Substitutions in a minibinder against a Lin1244/Lin1753-like domain

The target was a Lin1244/Lin1753-like N-terminal domain-containing protein from a marine metagenome.

Target sequence: MKKKTKKGRPRRYDADYFPHYCRPNTPLEIIIDKYGNEGYAFYYRLQELLGRTNGHSYGYDSELKREYFAKATGVDRKKAEMFINFLCELGEIDKKCWKQDSVIWWQNFVDSLEKLYKKRANDLPTYDDVPTYDESQQV

Starting binder: QKVLTMKEAADIMFQAQRGAQPKGEDTSVELRIKESKDGKFAIVTIITRTYKDGKLRTETKTYLVDLTLNQ

Computed backbone of the complex, before any changes:
């Protein structure tokens, strides 16, 4: 049994794991059918990236963020954007967030973390929320 | 005070998020990127938070990136 101190629980807005169901869902079947193992890898590498990103949204609005995204998902930028657009067409990546804000938001993935967040001091993030540990939103 | 290229910064962020962690420690790595308005520079801040034995430790590393190098 893990006991907490009287100083309370720290907030946490990233995840080190997520449920990987053995039975594929329809979007995953479609990306595998069209793109094979590369599609499978991108699907899960993107979820891994979103999981470890505070707030589970990924801003795709600067050159460094685009460079890091490609490195983290293991494909070049052209292919990364092709896969993002494909997941938007499949209804997994939110099309409005992507087109309007250049932000990758995947509601079904975030919802899959609900059980993890029940153990935390803070609720499951929403698209409009900004994670707060302290005042470090600044430089 | 070394100024990083874009590729070096991406590598440092990638390795920071892939590091193995000792058993019994919950670790999160936050990456913050703030790009200058002229697009020539970025500040990368890597914040490592480790929760162990009911205590939170925070470690921060900051890097300056010249976005005009390796373009």
């Amino acid at each position: 049994m893990k006991k907490k101190t009287k100083k309370g629980r720290p907030r946490r807005y990233d995840a080190d794991y997520f449920p990987h169901y053995c039975r594929p869902n329809t979007p995953l079947e479609i990306i595998i059918d069209k793109y094979g193992n590369e599609g499978y890898a991108f699907y899960y590498r993107l979820q891994e990236l979103l999981g470890r990103t505070n707030g589970h949204s990924y801003g795709y609005d600067s050159e460094l963020k685009r460079e890091y995204f490609a490195k983290a998902t293991g494909v070049d930028r052209k292919k990364a954007e092709m896969f993002i657009n494909f997941l938007c067409e499949l209804g997994e990546i939110d099309k409005k967030c992507w087109k309007q804000d250049s932000v990758i938001w995947w509601q079904n993935f975030v919802d899959s973390l609900e059980k993890l967040y029940k153990k935390r001091a803070n609720d499951l993030p929403t698209y409009d929320d900004v994670p707060t540990y302290d005042e470090s939103q600044q430089v | 005070q070394k100024v990083l290229t874009m590729k070096e910064a991406a590598d440092i962020m990638f390795q920071a998020q892939r590091g193995a962690q000792p058993k019994g420690e919950d670790t999160s790595v936050e990456l913050r990127i703030k790009e200058s308005k002229d697009g020539k520079f970025a500040i990368v801040t890597i914040i490592t938070r480790t929760y162990k034995d009911g205590k939170l430790r925070t470690e921060t590393k900051t890097y300056l990136v010249d976005l005009t190098l390796n373009q």

Every structure and binding outcome here was computed, and none was measured.

1. Y51F removed the hydroxyl from a binder tyrosine that rested on target P10. Predicted binding was essentially unchanged, so the starting design remained the incumbent. F51 lay against target R9 and P10, suggesting that the ring sufficed for this contact.

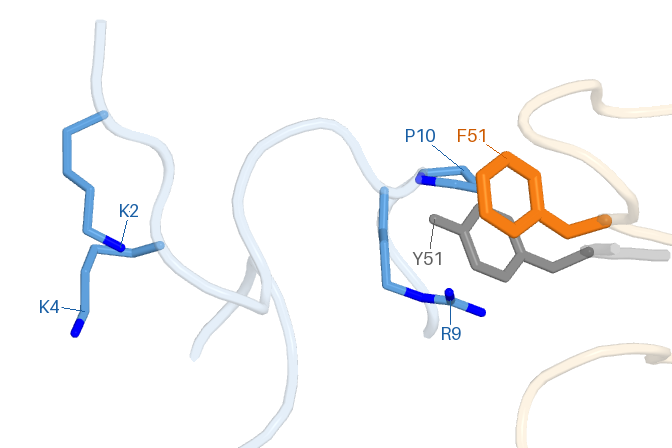
Y51F near target R9 and P10, with the old side chain gray, the new one orange and target residues blue. Each close-up shows one of several predicted models, with close polar atoms joined by dashes; some don't hold up in repeat predictions, and the text doesn't count them.

2. K34V, E35R and R49M came together. Binder E35 had touched target S62 and binder R49 target Y133, while K34 had no lasting contact. The variant underperformed in silico and was dropped. It could not be placed reliably on the target, so contacts offered no explanation.

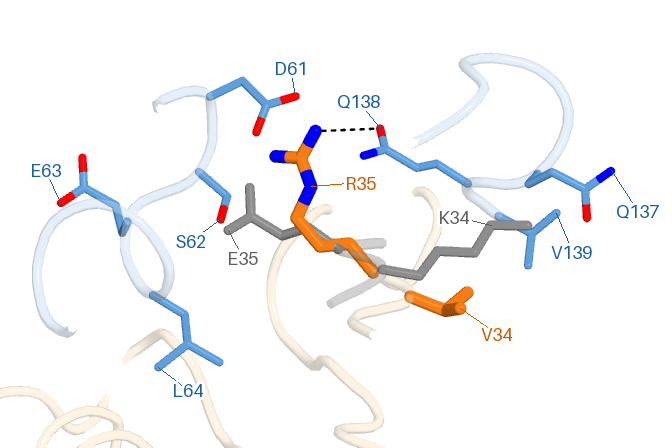
E35R and K34V with target S62, E63 and L64.

3. E30F, R32K and R49H replaced a hydrogen-bond partner of target N54, an unengaged arginine and a neighbor of target Y133, respectively. No change in affinity was expected, and the incumbent stayed. F30 leaned on target N54 and Y133, H49 still met Y133, and binder V29 gained a backbone hydrogen bond to N54, perhaps offsetting the lost one.

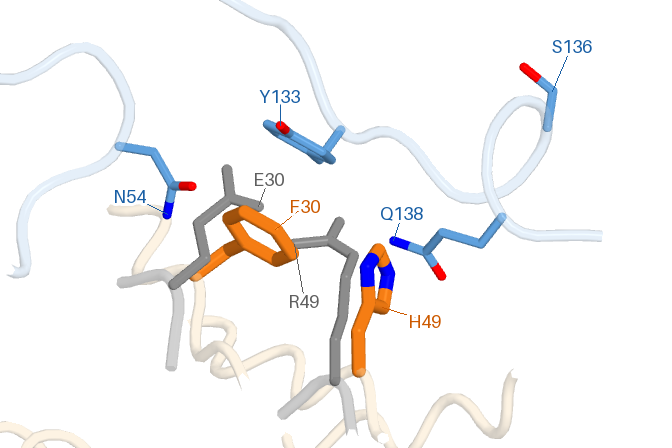
E30F and R49H beside target N54 and Y133.

4. R57V changed a residue in the binder's third strand that had no regular target contact. The variant matched the incumbent in silico and was not kept. Valine made no contact either, which probably explained the indifference.

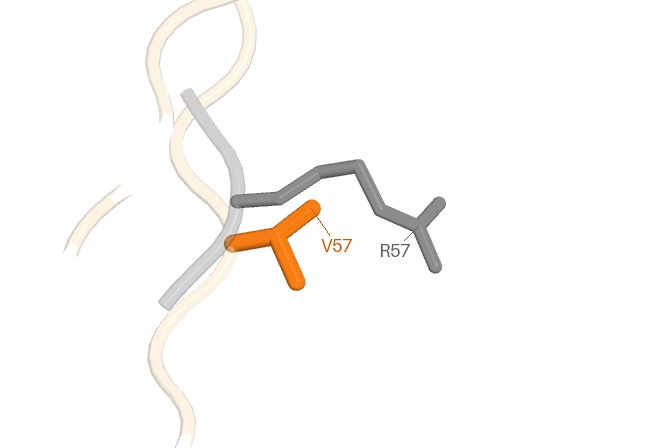
R57V, with no target residue close enough to draw.

5. F14W enlarged a binder ring lying against target Y68, K71 and A72, while R32P changed an unengaged strand position. The pair was predicted to bind about equally well and was set aside. W14 kept the same partners and P32 had none, though opposing effects could have canceled.

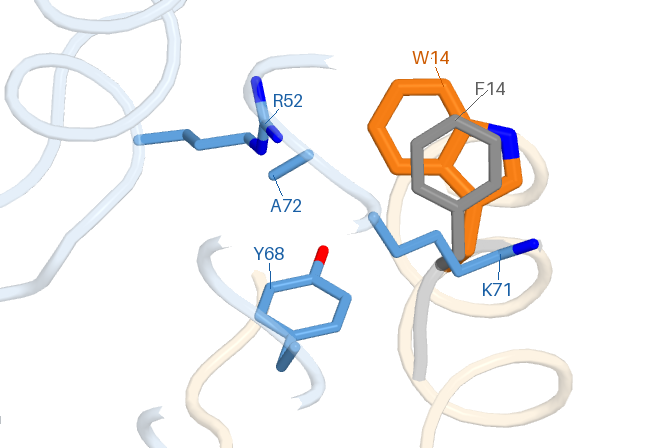
F14W among target R52, Y68, K71 and A72.

6. A10V enlarged a binder helix residue touching target Y68, and K55R replaced a lysine with no persistent partner. This variant outperformed the incumbent in silico and took its place. V10 reached target E67, Y68 and K71, while R55 remained unengaged. Fuller packing against the target helix was the likelier cause, although valine was not tested alone. The gain came despite losing the salt bridge from binder K7 to target E67.

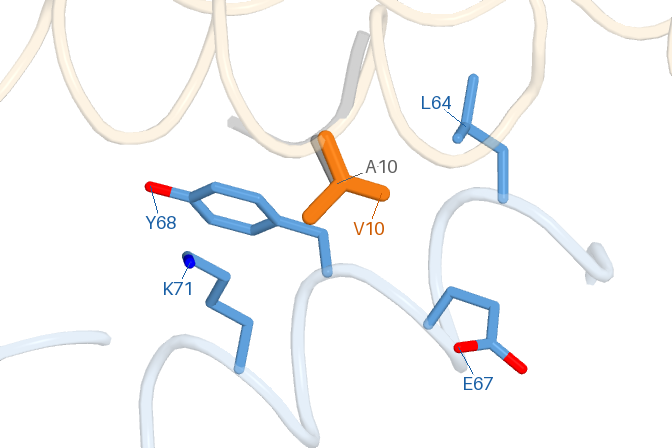
A10V with target L64, E67, Y68 and K71.

7. Q17A removed binder hydrogen bonds to target R52 and Y68, and Y51F removed one to the backbone of target G8. Predicted affinity held level, leaving the incumbent in place. A17 still touched target R52, and F51 lay along target G8, R9 and P10. The lost bonds may have mattered little, or new ones from binder G24 and E25 to target R12 may have compensated.

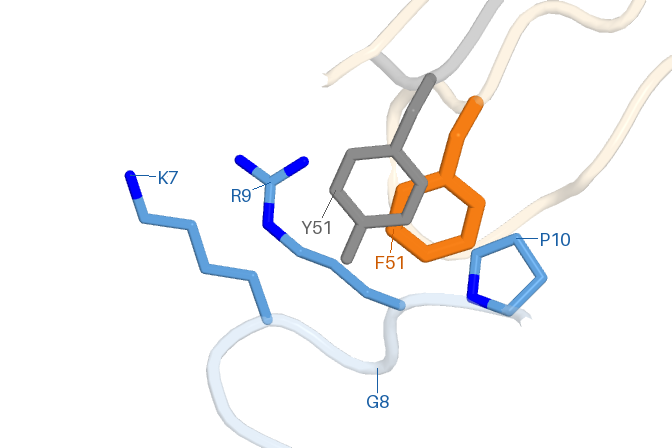
Y51F alongside target G8, R9 and P10.

8. F14W was tried alone, replacing a ring that now touched target Y68 and K71. The substitution was expected to enhance affinity and was carried forward. W14 also reached target A72, so the larger ring probably covered this helix more fully. Elsewhere, binder L56 gained contacts with the target's tail. The contrast with round 5 could reflect the absence of R32P or the incumbent's new substitutions, particularly nearby V10.

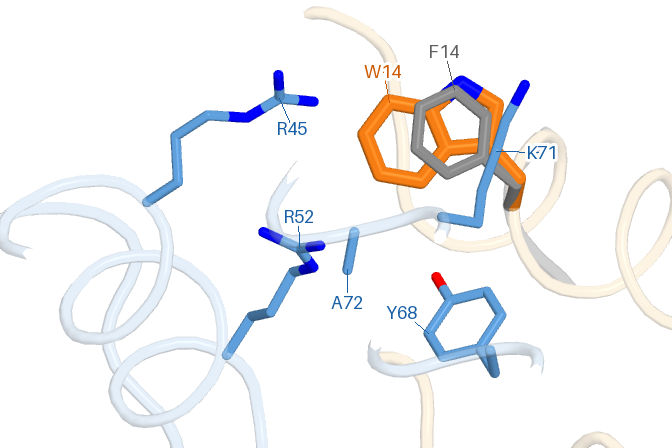
F14W next to target Y68, K71 and A72.

9. I33E put a charge where the binder had touched target L64 and K65, and Y51Q removed the ring resting on target P10. The result was a tie in silico, and neither was adopted. E33 kept target L64 and hydrogen-bonded to S62, while Q51 still met P10. Both sites seemed able to accommodate polar side chains.

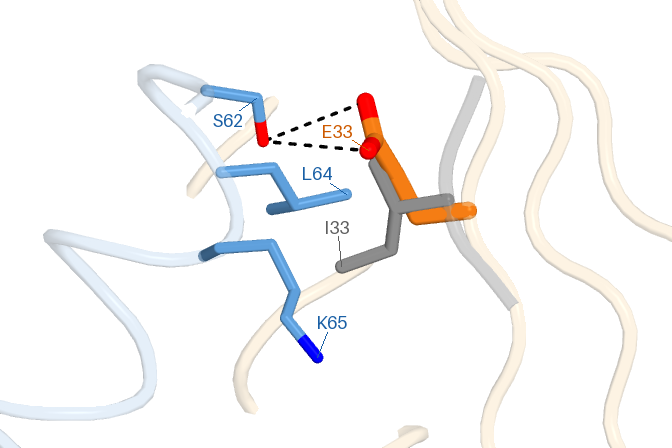
I33E near target S62, L64 and K65.

10. E30N shortened and neutralized the binder's hydrogen-bond partner for target N54. With predicted binding about the same, the incumbent stood. N30 stayed against N54 but bonded to target D14 instead, plausibly an even exchange.

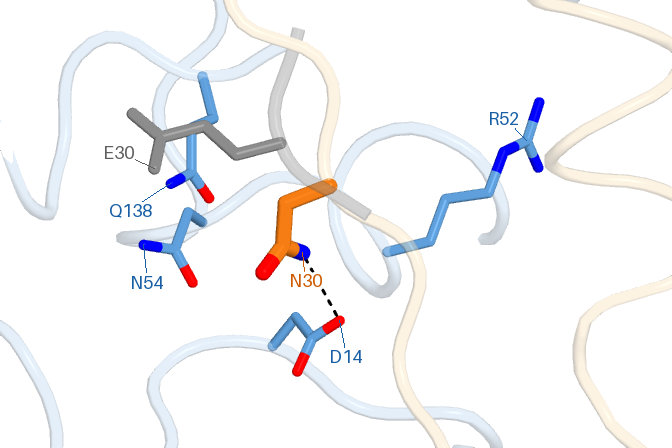
E30N with target D14, R52 and N54.

11. M13V shortened a binder side chain lying against target L64 and Y68. Alongside it, E35R replaced a glutamate that touched target S62 and hydrogen-bonded to the E63 backbone. The variant was predicted to bind far worse and was discarded. No dependable pose emerged. Valine may have left a hydrophobic gap, and arginine, also present in round 2, cannot accept backbone hydrogen bonds as glutamate does. Neither effect was isolated.

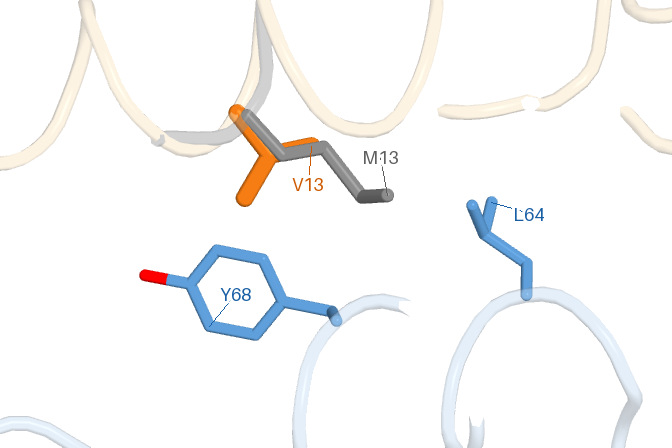
M13V beside target L64 and Y68.

12. D11S changed a binder residue by now lacking a target partner, and R55H changed one that grazed target Q137 and V139. In silico the variant drew level and was not retained. Neither new side chain engaged the target, suggesting that these positions contributed little.

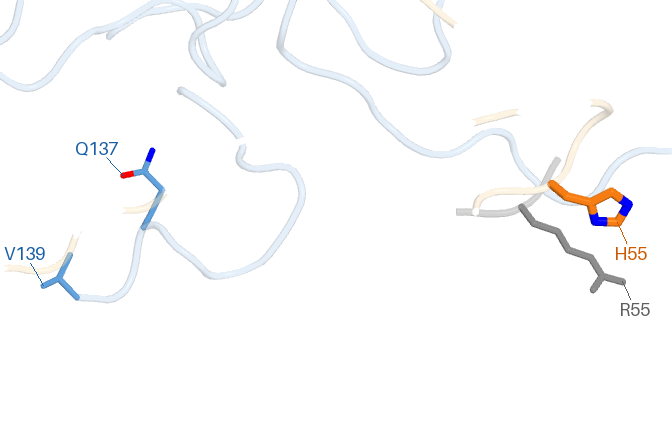
R55H with target Q137 and V139.

13. Y51F was paired with L56Y. Binder Y51 had contacted target G8 and P10, while L56 lay against target Q137 and Q138 and paired backbones with Q137 and V139. Predicted to bind better, the pair became the incumbent. Y56 preserved that pairing and added a hydrogen bond to the backbone of target D134, while F51 touched target P10 and R12. The earlier ties with Y51F pointed toward Y56 as the contributor, without proving it.

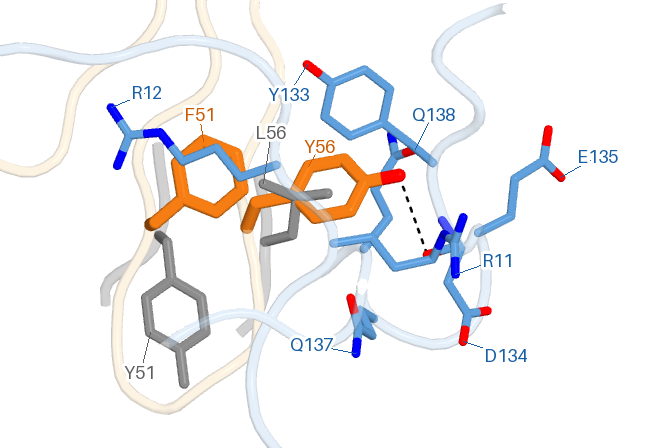
L56Y and Y51F near target R12, Y133, D134, Q137 and Q138.

14. G19A and E25P changed unengaged positions in the binder's helix and loop, and T58I replaced a threonine that brushed target Q138. Together they were expected to enhance affinity, and all were kept. P25 rested on target D16 and made a backbone hydrogen bond to R12, I58 settled against target Q138, and A19 made no contact. Added packing, a stiffer loop or a steadier helix could each have helped, even as binder Q17 lost its hydrogen bonds.

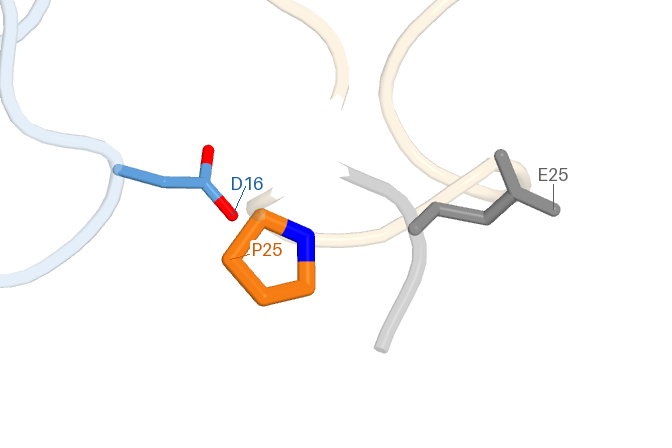
E25P near target D16, with the old binder laid onto the new pose.

15. V29W, G54T and Y56F were combined. Binder V29 had skimmed target R52, G54 had paired backbones with target G8, and Y56 had lain along target Y133, Q137 and Q138. The variant underperformed by a wide margin in silico and was rejected. W29 made a backbone hydrogen bond to target D14, and F56 kept the tail pairing, but T54 touched G8 without bonding. The loop may have needed glycine's flexibility, though tryptophan's bulk or the missing hydroxyl could also have hurt.

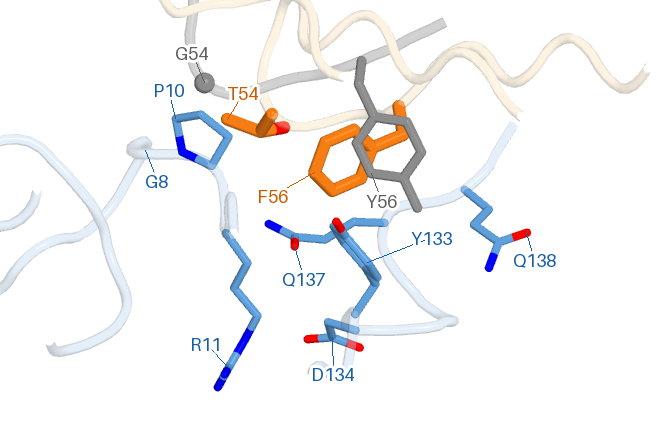
Y56F and G54T with target G8, P10, Y133 and Q137.

16. G54A and Y56E replaced the binder's backbone partners for target G8 and the target's tail, respectively. They were expected to reduce affinity, and the incumbent stayed. A54 only grazed target G8 through P10, while E56 touched P10 and lost the tail pairing. Binder R55 and I58 also let go of target Q137 and Q138. Loosening at either site could have explained the decline.

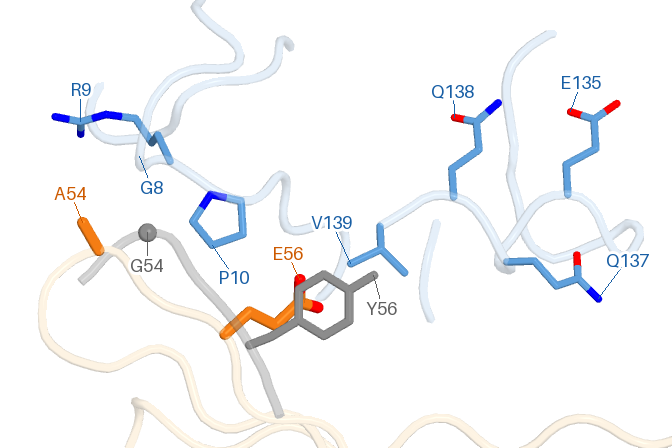
Y56E and G54A with target G8, P10, Q137 and V139.

The best design was the incumbent from round 14, carrying A10V, F14W, G19A, E25P, Y51F, K55R, L56Y and T58I. It was predicted to bind far better than the start, with a confidently modelled interface.

Final binder: QKVLTMKEAVDIMWQAQRAAQPKGPDTSVELRIKESKDGKFAIVTIITRTFKDGRYRIETKTYLVDLTLNQ

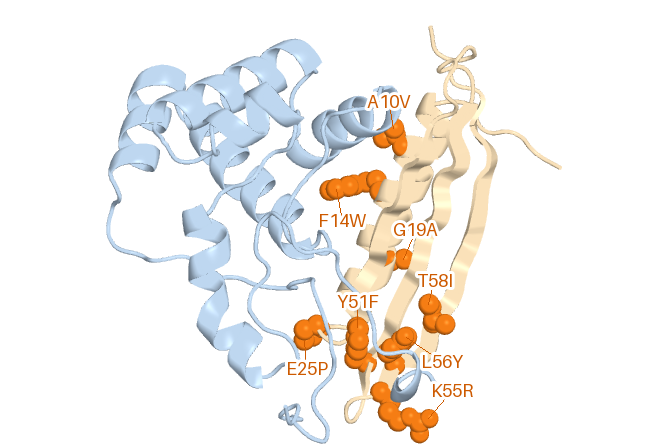
The final complex, with the target pale blue, the binder pale orange and side chains differing from the start as orange spheres.

The predictions favored hydrophobic coverage of the target helix from L64 to A72, with binder valine at 10, methionine at 13 and tryptophan at 14, supported by L31 and I33. The binder's helix salt bridges appeared dispensable. Along the target's tail, the predictions favored tyrosine at binder position 56, with its backbone paired to target Q137 and V139, and I58 beside it. Near the target's N-terminus, the best design used glycine at 54 against G8, a ring at 51 against P10 and proline at 25 against D16.

Binder positions 11, 17, 30, 33, 51 and 57 tolerated the alternatives tried. The changes to avoid, though seen only in combinations, were arginine in place of binder E35, shortening M13, adding a side chain at G54 and replacing Y56, especially with an acid.